Researcher: The target is isoform 2 of fucose mutarotase: MVALKGVPALLSPELLYALARMGHGDEIVLADLNFPASSICQCGPMEIRADGLGIPQLLEAVLKLLPLDTYVESPAAVMELVPSDKERGLQTPVWTEYESILRRAGCVRALAKIERFEFYERAKKAFAVVATGC

The starting nanobody, numbered sequentially, is: EVQLVESGGGLVQAGGSLRLSCAASGFTSDIDLMTWYRQAPGKEREWVAAIFGEDITVYADSVKGRFTISRDNSKNTVYLQMNSLKPEDTAVYYCNVKVLNSRRRLNSYWGQGTQVTVSS

Predicted starting complex, target first:
Amino acid sequence: MVALKGVPALLSPELLYALARMGHGDEIVLADLNFPASSICQCGPMEIRADGLGIPQLLEAVLKLLPLDTYVESPAAVMELVPSDKERGLQTPVWTEYESILRRAGCVRALAKIERFEFYERAKKAFAVVATGC
Amino acid sequence: EVQLVESGGGLVQAGGSLRLSCAASGFTSDIDLMTWYRQAPGKEREWVAAIFGEDITVYADSVKGRFTISRDNSKNTVYLQMNSLKPEDTAVYYCNVKVLNSRRRLNSYWGQGTQVTVSS
């Protein structure tokens, strides 16, 4: 009998099931409302619904169970702004929040930024995509 | 034909115990995840305990230490032992079973629910 220790209260059984099945090197995507989770998951990843949760809350909870791979240069990544948003000077304060959460979980590496099309292709190979609806 | 049959609900005084059962039949593949949910009047349905893998168990904080989920490997039956019951545990309890399909999505199946009422 094995019980997971320190399970954060907001993690659903479906997400806990997925985390328990992930192997070394598997990736999980935390998706906001603008990410095409259903389309991406038709390509392979397990689709998990986490409606009503914000990504920062979810990231913090997941990191208590899923240790970051310390042997890779950038164990966490975000989708880069498209050129038009960069030209408008669009701010991304939530990335600062992600970095703070990652640092508290032991990550000293900078958050990688991946171009949108490349991000979608990488997401198609993930173990799971968690759709937050936010 | 897939069926989930819940039993064991009832009326009990605070501090008492109940044991819920959920018998699953008609599944052609292994069941990946078995979960007990509950829904009190006027509230959203919430999970309380789940079991997956061989014997991996997880509990919501509100029931941890009081409820125990278990299963009978030979019968596709999941149990919820509820001890030290409180009036706040009053709800309809639902069995949920999830099975991974060929497209790697968890298909969800629900029982009809069994009422648990805890009097003060």
């Amino acid at each position: 009998m094995v019980a997971l220790k320190g399970v954060p209260a907001l993690l659903s059984p479906e997400l806990l099931y997925a985390l328990a099945r992930m192997g070394h090197g598997d990736e999980i995507v935390l998706a906001d409302l603008n990410f095409p989770a259903s389309s991406i998951c038709q390509c392979g990843p397990m689709e998990i619904r986490a409606d009503g949760l914000g990504i920062p809350q979810l990231l913090e909870a997941v990191l208590k169970l899923l240790p970051l791979d310390t042997y890779v240069e950038s164990p966490a990544a975000v989708m880069e702004l498209v050129p038009s948003d960069k030209e408008r000077g669009l701010q991304t304060p939530v990335w600062t929040e992600y970095e703070s959460i990652l640092r508290r979980a032991g990550c000293v590496r900078a958050l990688a930024k991946i171009e949108r099309f490349e991000f979608y292709e990488r997401a198609k190979k993930a173990f799971a995509v968690v759709a937050t609806g936010c | 034909e897939v069926q989930l049959v819940e039993s064991g609900g009832g009326l009990v005084q605070a501090g008492g115990s109940l044991r819920l059962s959920c018998a699953a039949s008609g599944f052609t593949s292994d069941i990946d995840l078995m979960t007990w949910y509950r829904q009190a009047p006027g509230k959203e349905r919430e999970w309380v305990a789940a079991i997956f893998g061989e014997d991996i168990t997880v509990y919501a904080d509100s029931v941890k230490g009081r409820f125990t989920i278990s299963r009978d490997n030979s019968k596709n039956t999941v149990y919820l032992q509820m001890n030290s019951l409180k009036p706040e545990d009053t709800a309809v309890y639902y069995c949920n079973v999830k099975v991974l399909n060929s497209r790697r999505r968890l298909n969800s199946y629900w029982g009809q629910g069994t009422q648990v009422t805890v009097s003060s």

Modeller: All structures and changes in binding described here are computed, not measured.

Researcher: What does K98S in the binder's CDR3 do?

Modeller: It is expected to reduce affinity. The lysine lies against target E14 and forms a salt bridge with it, whereas serine only grazes target P13. Binder A50 also loses its contact with that proline. Removing the charge pair is a plausible cost here, and the starting design remains the current lead.

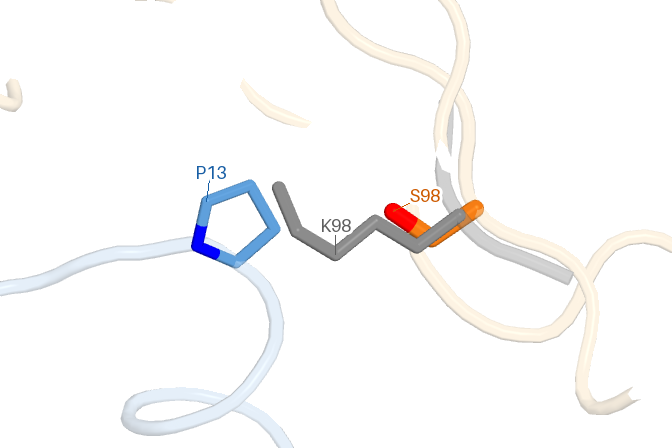
K98S near target P13, with the old binder laid onto the new pose, the old side chain gray, the new one orange and target residues blue. These views use one predicted model apiece and draw its polar contacts as dashes; the text follows the consensus of the predictions, so the two can differ.

Researcher: And L106F, in the same loop?

Modeller: The modelled interface improves. Phenylalanine keeps leucine's contacts with target E14 and Y17 and also reaches M46, so the larger ring may fill this space better. Binder framework residue W47 gains contact with target V7 and a hydrogen bond to the L11 backbone, while binder T57 pairs backbones with target L4. L106F is carried forward.

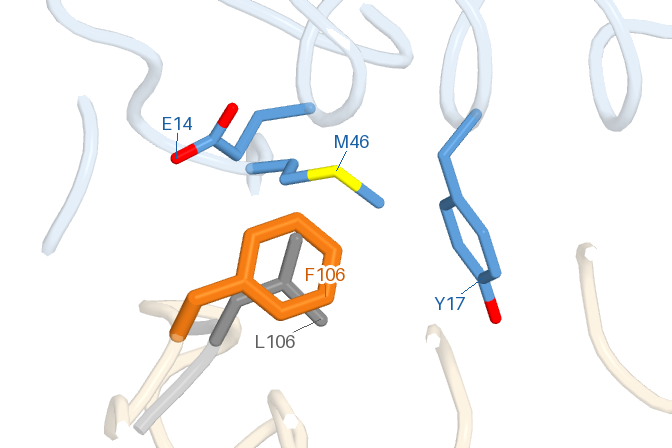
L106F with target E14, Y17 and M46.

Researcher: What about E54D with D55E in CDR2?

Modeller: The pair is predicted to be harmless but brings no gain, so it is dropped. Position 54 has no lasting target contact with either residue, and position 55 loses only a faint touch on target M1 and V2. Both swaps preserve the negative charge.

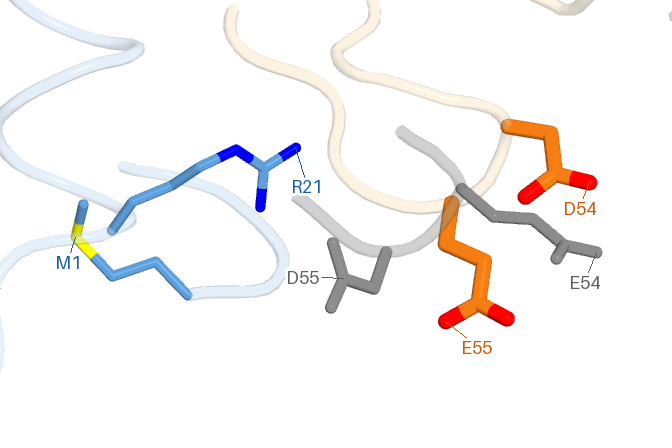
E54D and D55E with target M1 and R21.

Researcher: How does V58A in CDR2 fare?

Modeller: It is about level by the score. Valine contacts target L4 and L16, while the shorter alanine keeps only L4. A new backbone hydrogen bond between binder D61 and target V7 may offset that loss. The current lead keeps valine.

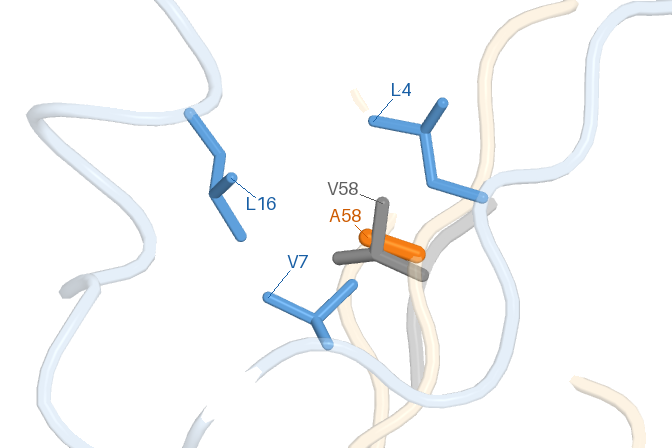
V58A with target L4, V7 and L16.

Researcher: Suppose F52I in CDR2 comes with R104S in CDR3?

Modeller: Predicted affinity hardly changes, and neither swap is kept. Isoleucine meets target L16, Y17 and A20 just as phenylalanine does, suggesting that a ring is unnecessary. Arginine lies along target G44, P45 and M46 and hydrogen-bonds to the G44 and E47 backbones, but serine only skims that stretch. Binder F106 also loses target M46. The contacts don't explain why these losses cost so little.

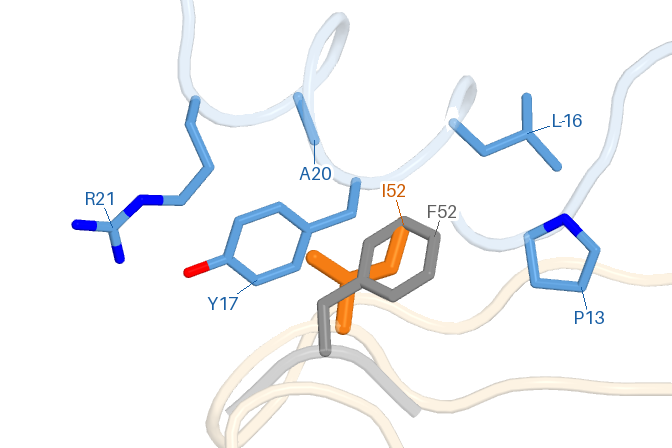
F52I with target P13, L16, Y17, A20 and R21.

Researcher: What happens with F52L and K98S together?

Modeller: This candidate is expected to enhance affinity and becomes the current lead. Leucine keeps target L16 and Y17 but gives up A20, and serine loses the salt bridge to target E14. Binder framework residue Y37 gains target P13, while binder T57 loses its backbone bonds to target V2 and L4, and binder V58 loses target L16. With so many losses, the contacts offer no clear reason for the gain. K98S alone is predicted to be harmful in the starting design, but F52L has no separate test, so the credit belongs to the pair.

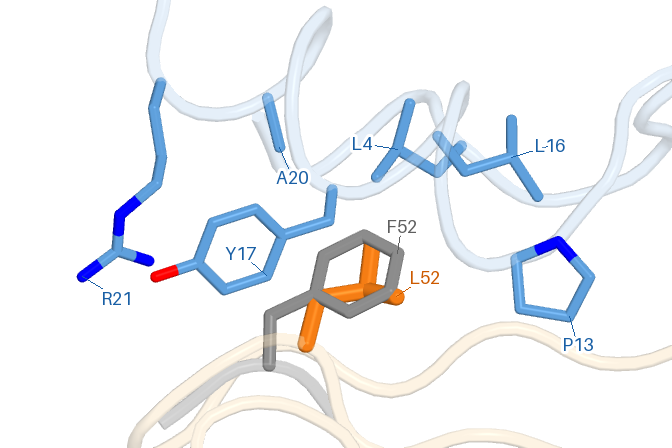
F52L with target L4, P13, L16, Y17, A20 and R21.

Researcher: How about R104N and F106N in CDR3?

Modeller: They are predicted to be severely damaging and are discarded. In the current lead, R104 contacts target M46 and hydrogen-bonds to the G44 and E47 backbones, while F106 rests against target E14 and Y17. The candidate cannot be placed reliably, so its contacts are unknown. A small polar amide may be a poor substitute for the ring, though the two swaps cannot be separated.

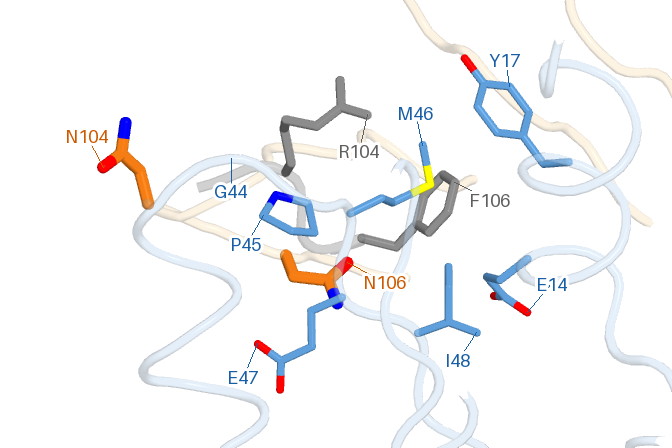
R104N and F106N laid onto the earlier design's pose, with target E14, Y17 and G44 through I48.

Researcher: And R104G with F106L at those positions?

Modeller: The modelled interface deteriorates sharply, so the current lead stands. The binder sits differently, and glycine holds none of arginine's contacts. Leucine still meets target E14 and Y17, with a hydrogen bond from its backbone to E14. Glycine's flexibility and the loss of the ring may together unsettle the loop.

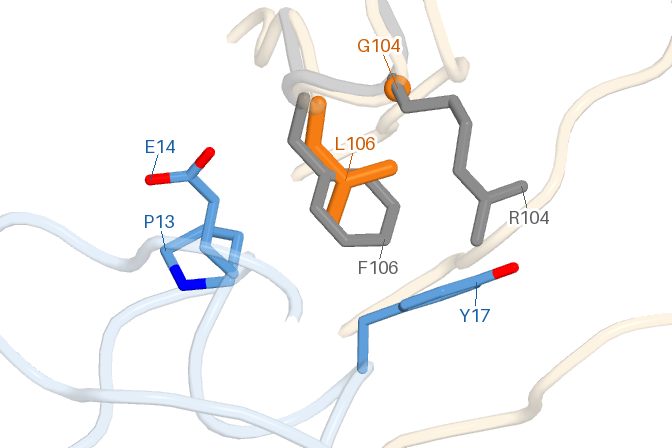
R104G and F106L with target P13, E14 and Y17, the old binder laid onto the new pose.

Researcher: What comes of L33V in CDR1 plus A50I in CDR2?

Modeller: That combination is predicted to be advantageous, and both swaps join the current lead. Position 33 keeps target P13 and trades E14 for Y17. Isoleucine at 50 settles against P13, which alanine hardly reaches, so a closer hydrophobic fit around the proline may contribute. Binder W47 gains target A9, binder I51 gains target M1, and binder D55 pairs backbones with target V2. Meanwhile, binder W47 and L100 lose target L16 and Y17, respectively.

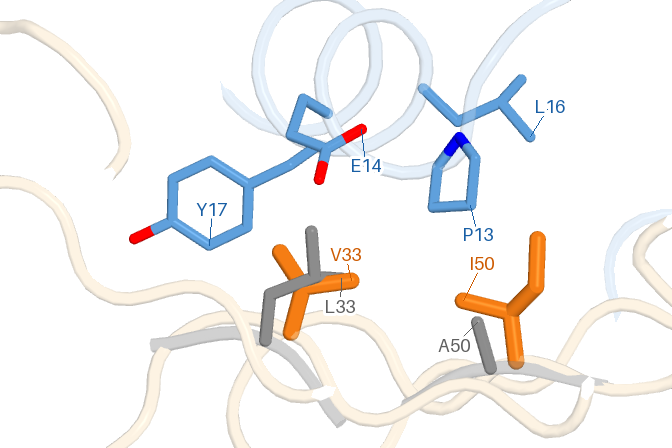
L33V and A50I with target P13, E14, L16 and Y17.

Researcher: What about I51L in CDR2 with L100F in CDR3?

Modeller: They are predicted to be tolerated, without benefit, and are not adopted. Position 51 loses target M1, position 100 contacts target M46 with either side chain, and binder F106 picks up target I48. These hydrophobic changes may simply balance.

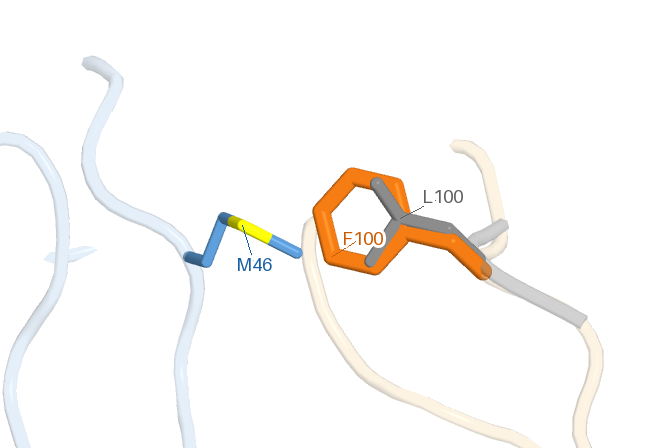
L100F with target M46.

Researcher: How do D55M and V58Q in CDR2 compare?

Modeller: That candidate is inferior by the score and is set aside. Position 55 loses its backbone bond to target V2. Valine at 58 sits against target L4 and V7, whereas glutamine only brushes V7, perhaps because a polar amide suits that greasy patch poorly. Binder W47, I51 and I56 lose target A9, M1 and L4, respectively. New contacts from binder W47 to target L16 and binder R104 to target P45 apparently don't compensate.

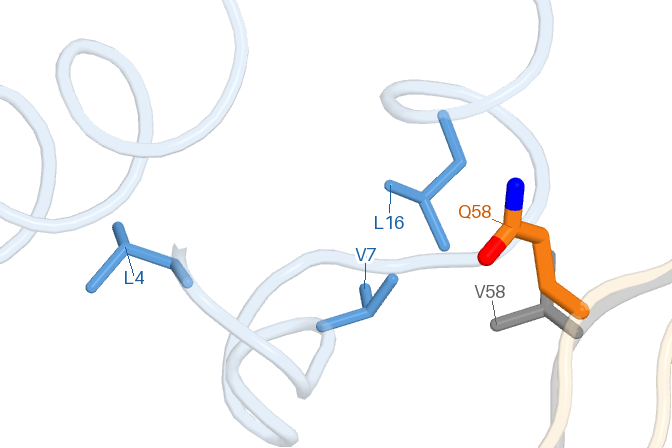
V58Q with target L4, V7 and L16.

Researcher: And T35I in CDR1 with I50T in CDR2?

Modeller: The pair is predicted to be harmful, so neither stays. Position 35 contacts target P13 either way, but threonine at 50 loses isoleucine's hold on it, as does binder Y37. Binder W47 gains target P8 while losing V7 and a hydrogen bond to the A9 backbone. This fits a preference for hydrophobic bulk at 50, without isolating it.

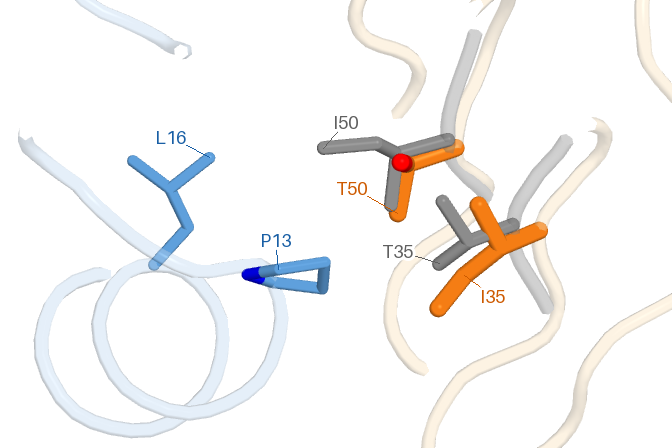
T35I and I50T with target P13 and L16.

Researcher: What do N96Y and S108V in CDR3 do?

Modeller: Expected affinity stays about the same, and the current lead is unchanged. Asparagine scarcely reaches target E14, while tyrosine hydrogen-bonds to it and lies against both it and P13. Position 108 remains at the fringe of E14. Binder W47 loses target P13 and binder I51 loses target M1, which may cancel the gains.

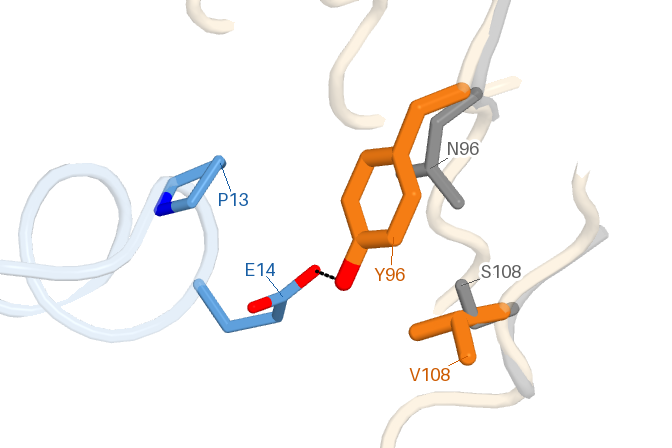
N96Y and S108V with target P13 and E14.

Researcher: How does D55G in CDR2 fare with L100A in CDR3?

Modeller: The modelled interface deteriorates, and both are dropped. Glycine loses the backbone bond to target V2, alanine loses leucine's contact with target M46, and binder I51 lets go of target M1. A looser CDR2, less hydrophobic contact from CDR3, or both could be responsible.

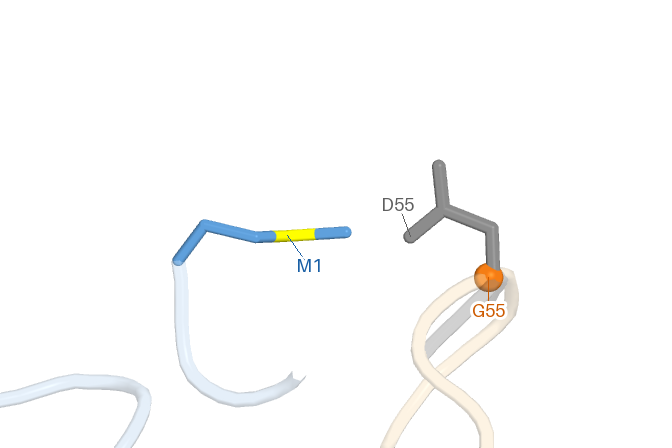
D55G with target M1.

Researcher: And L52Q in CDR2 with F106M in CDR3?

Modeller: These swaps are expected to reduce affinity greatly and are not kept. In the current lead, L52 contacts target L16 and Y17, and F106 contacts target E14 and Y17. No dependable binding arrangement emerges for the candidate. Changing two hydrophobic neighbours of Y17 at once may undermine the site, but neither swap can be blamed alone.

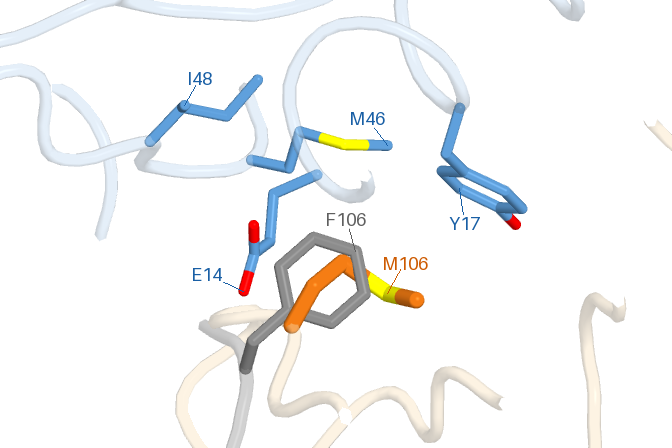
F106M with target E14, Y17, M46 and I48.

Researcher: Which design comes out best overall?

Modeller: The one carrying L33V, A50I, F52L, K98S and L106F, which is far superior to the start by the score and has a confidently predicted interface: EVQLVESGGGLVQAGGSLRLSCAASGFTSDIDVMTWYRQAPGKEREWVAIILGEDITVYADSVKGRFTISRDNSKNTVYLQMNSLKPEDTAVYYCNVSVLNSRRRFNSYWGQGTQVTVSS

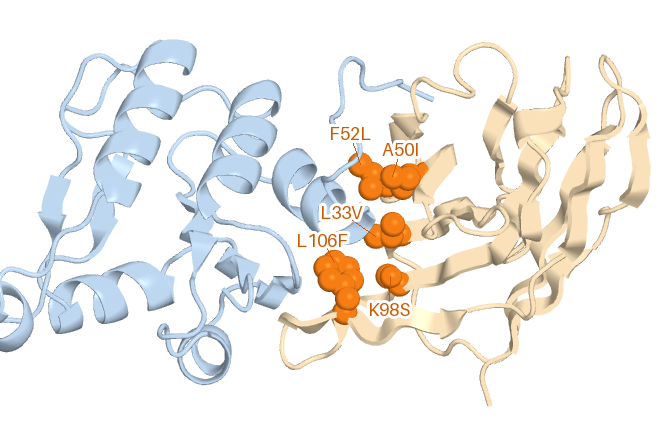
The whole final complex, with the target pale blue, the binder pale orange and side chains that differ from the start as orange spheres.

Researcher: What does this target want from a binder?

Modeller: The predictions favor hydrophobic cover for the target helix bearing P13, E14, L16 and Y17. Binder V33, T35, Y37, W47 and I50 surround the proline, while L52 and F106 flank the tyrosine and D32 hydrogen-bonds to it. An aromatic ring at 106 has the clearest support, since that swap is isolated. Nonpolar side chains at 33, 50 and 52 are supported only through pairs. Binder S98 hydrogen-bonds to target E14 in the final model, so a salt bridge there appears dispensable in this setting.

On one side of that core, the models favor backbone bonds from binder D55 and T57 to the target's N-terminal loop, with nonpolar support from binder W47, I51, I56 and V58. On the other, binder L100 and R104 meet target M46, and binder R105 forms a salt bridge with target E47.

The predictions argue against combinations that put polar side chains at 50, 52, 58 or 106, or glycine at 55 or 104, although each warning rests on paired swaps. Extra bulk at 96 or 100 brings no predicted gain in the pairs examined.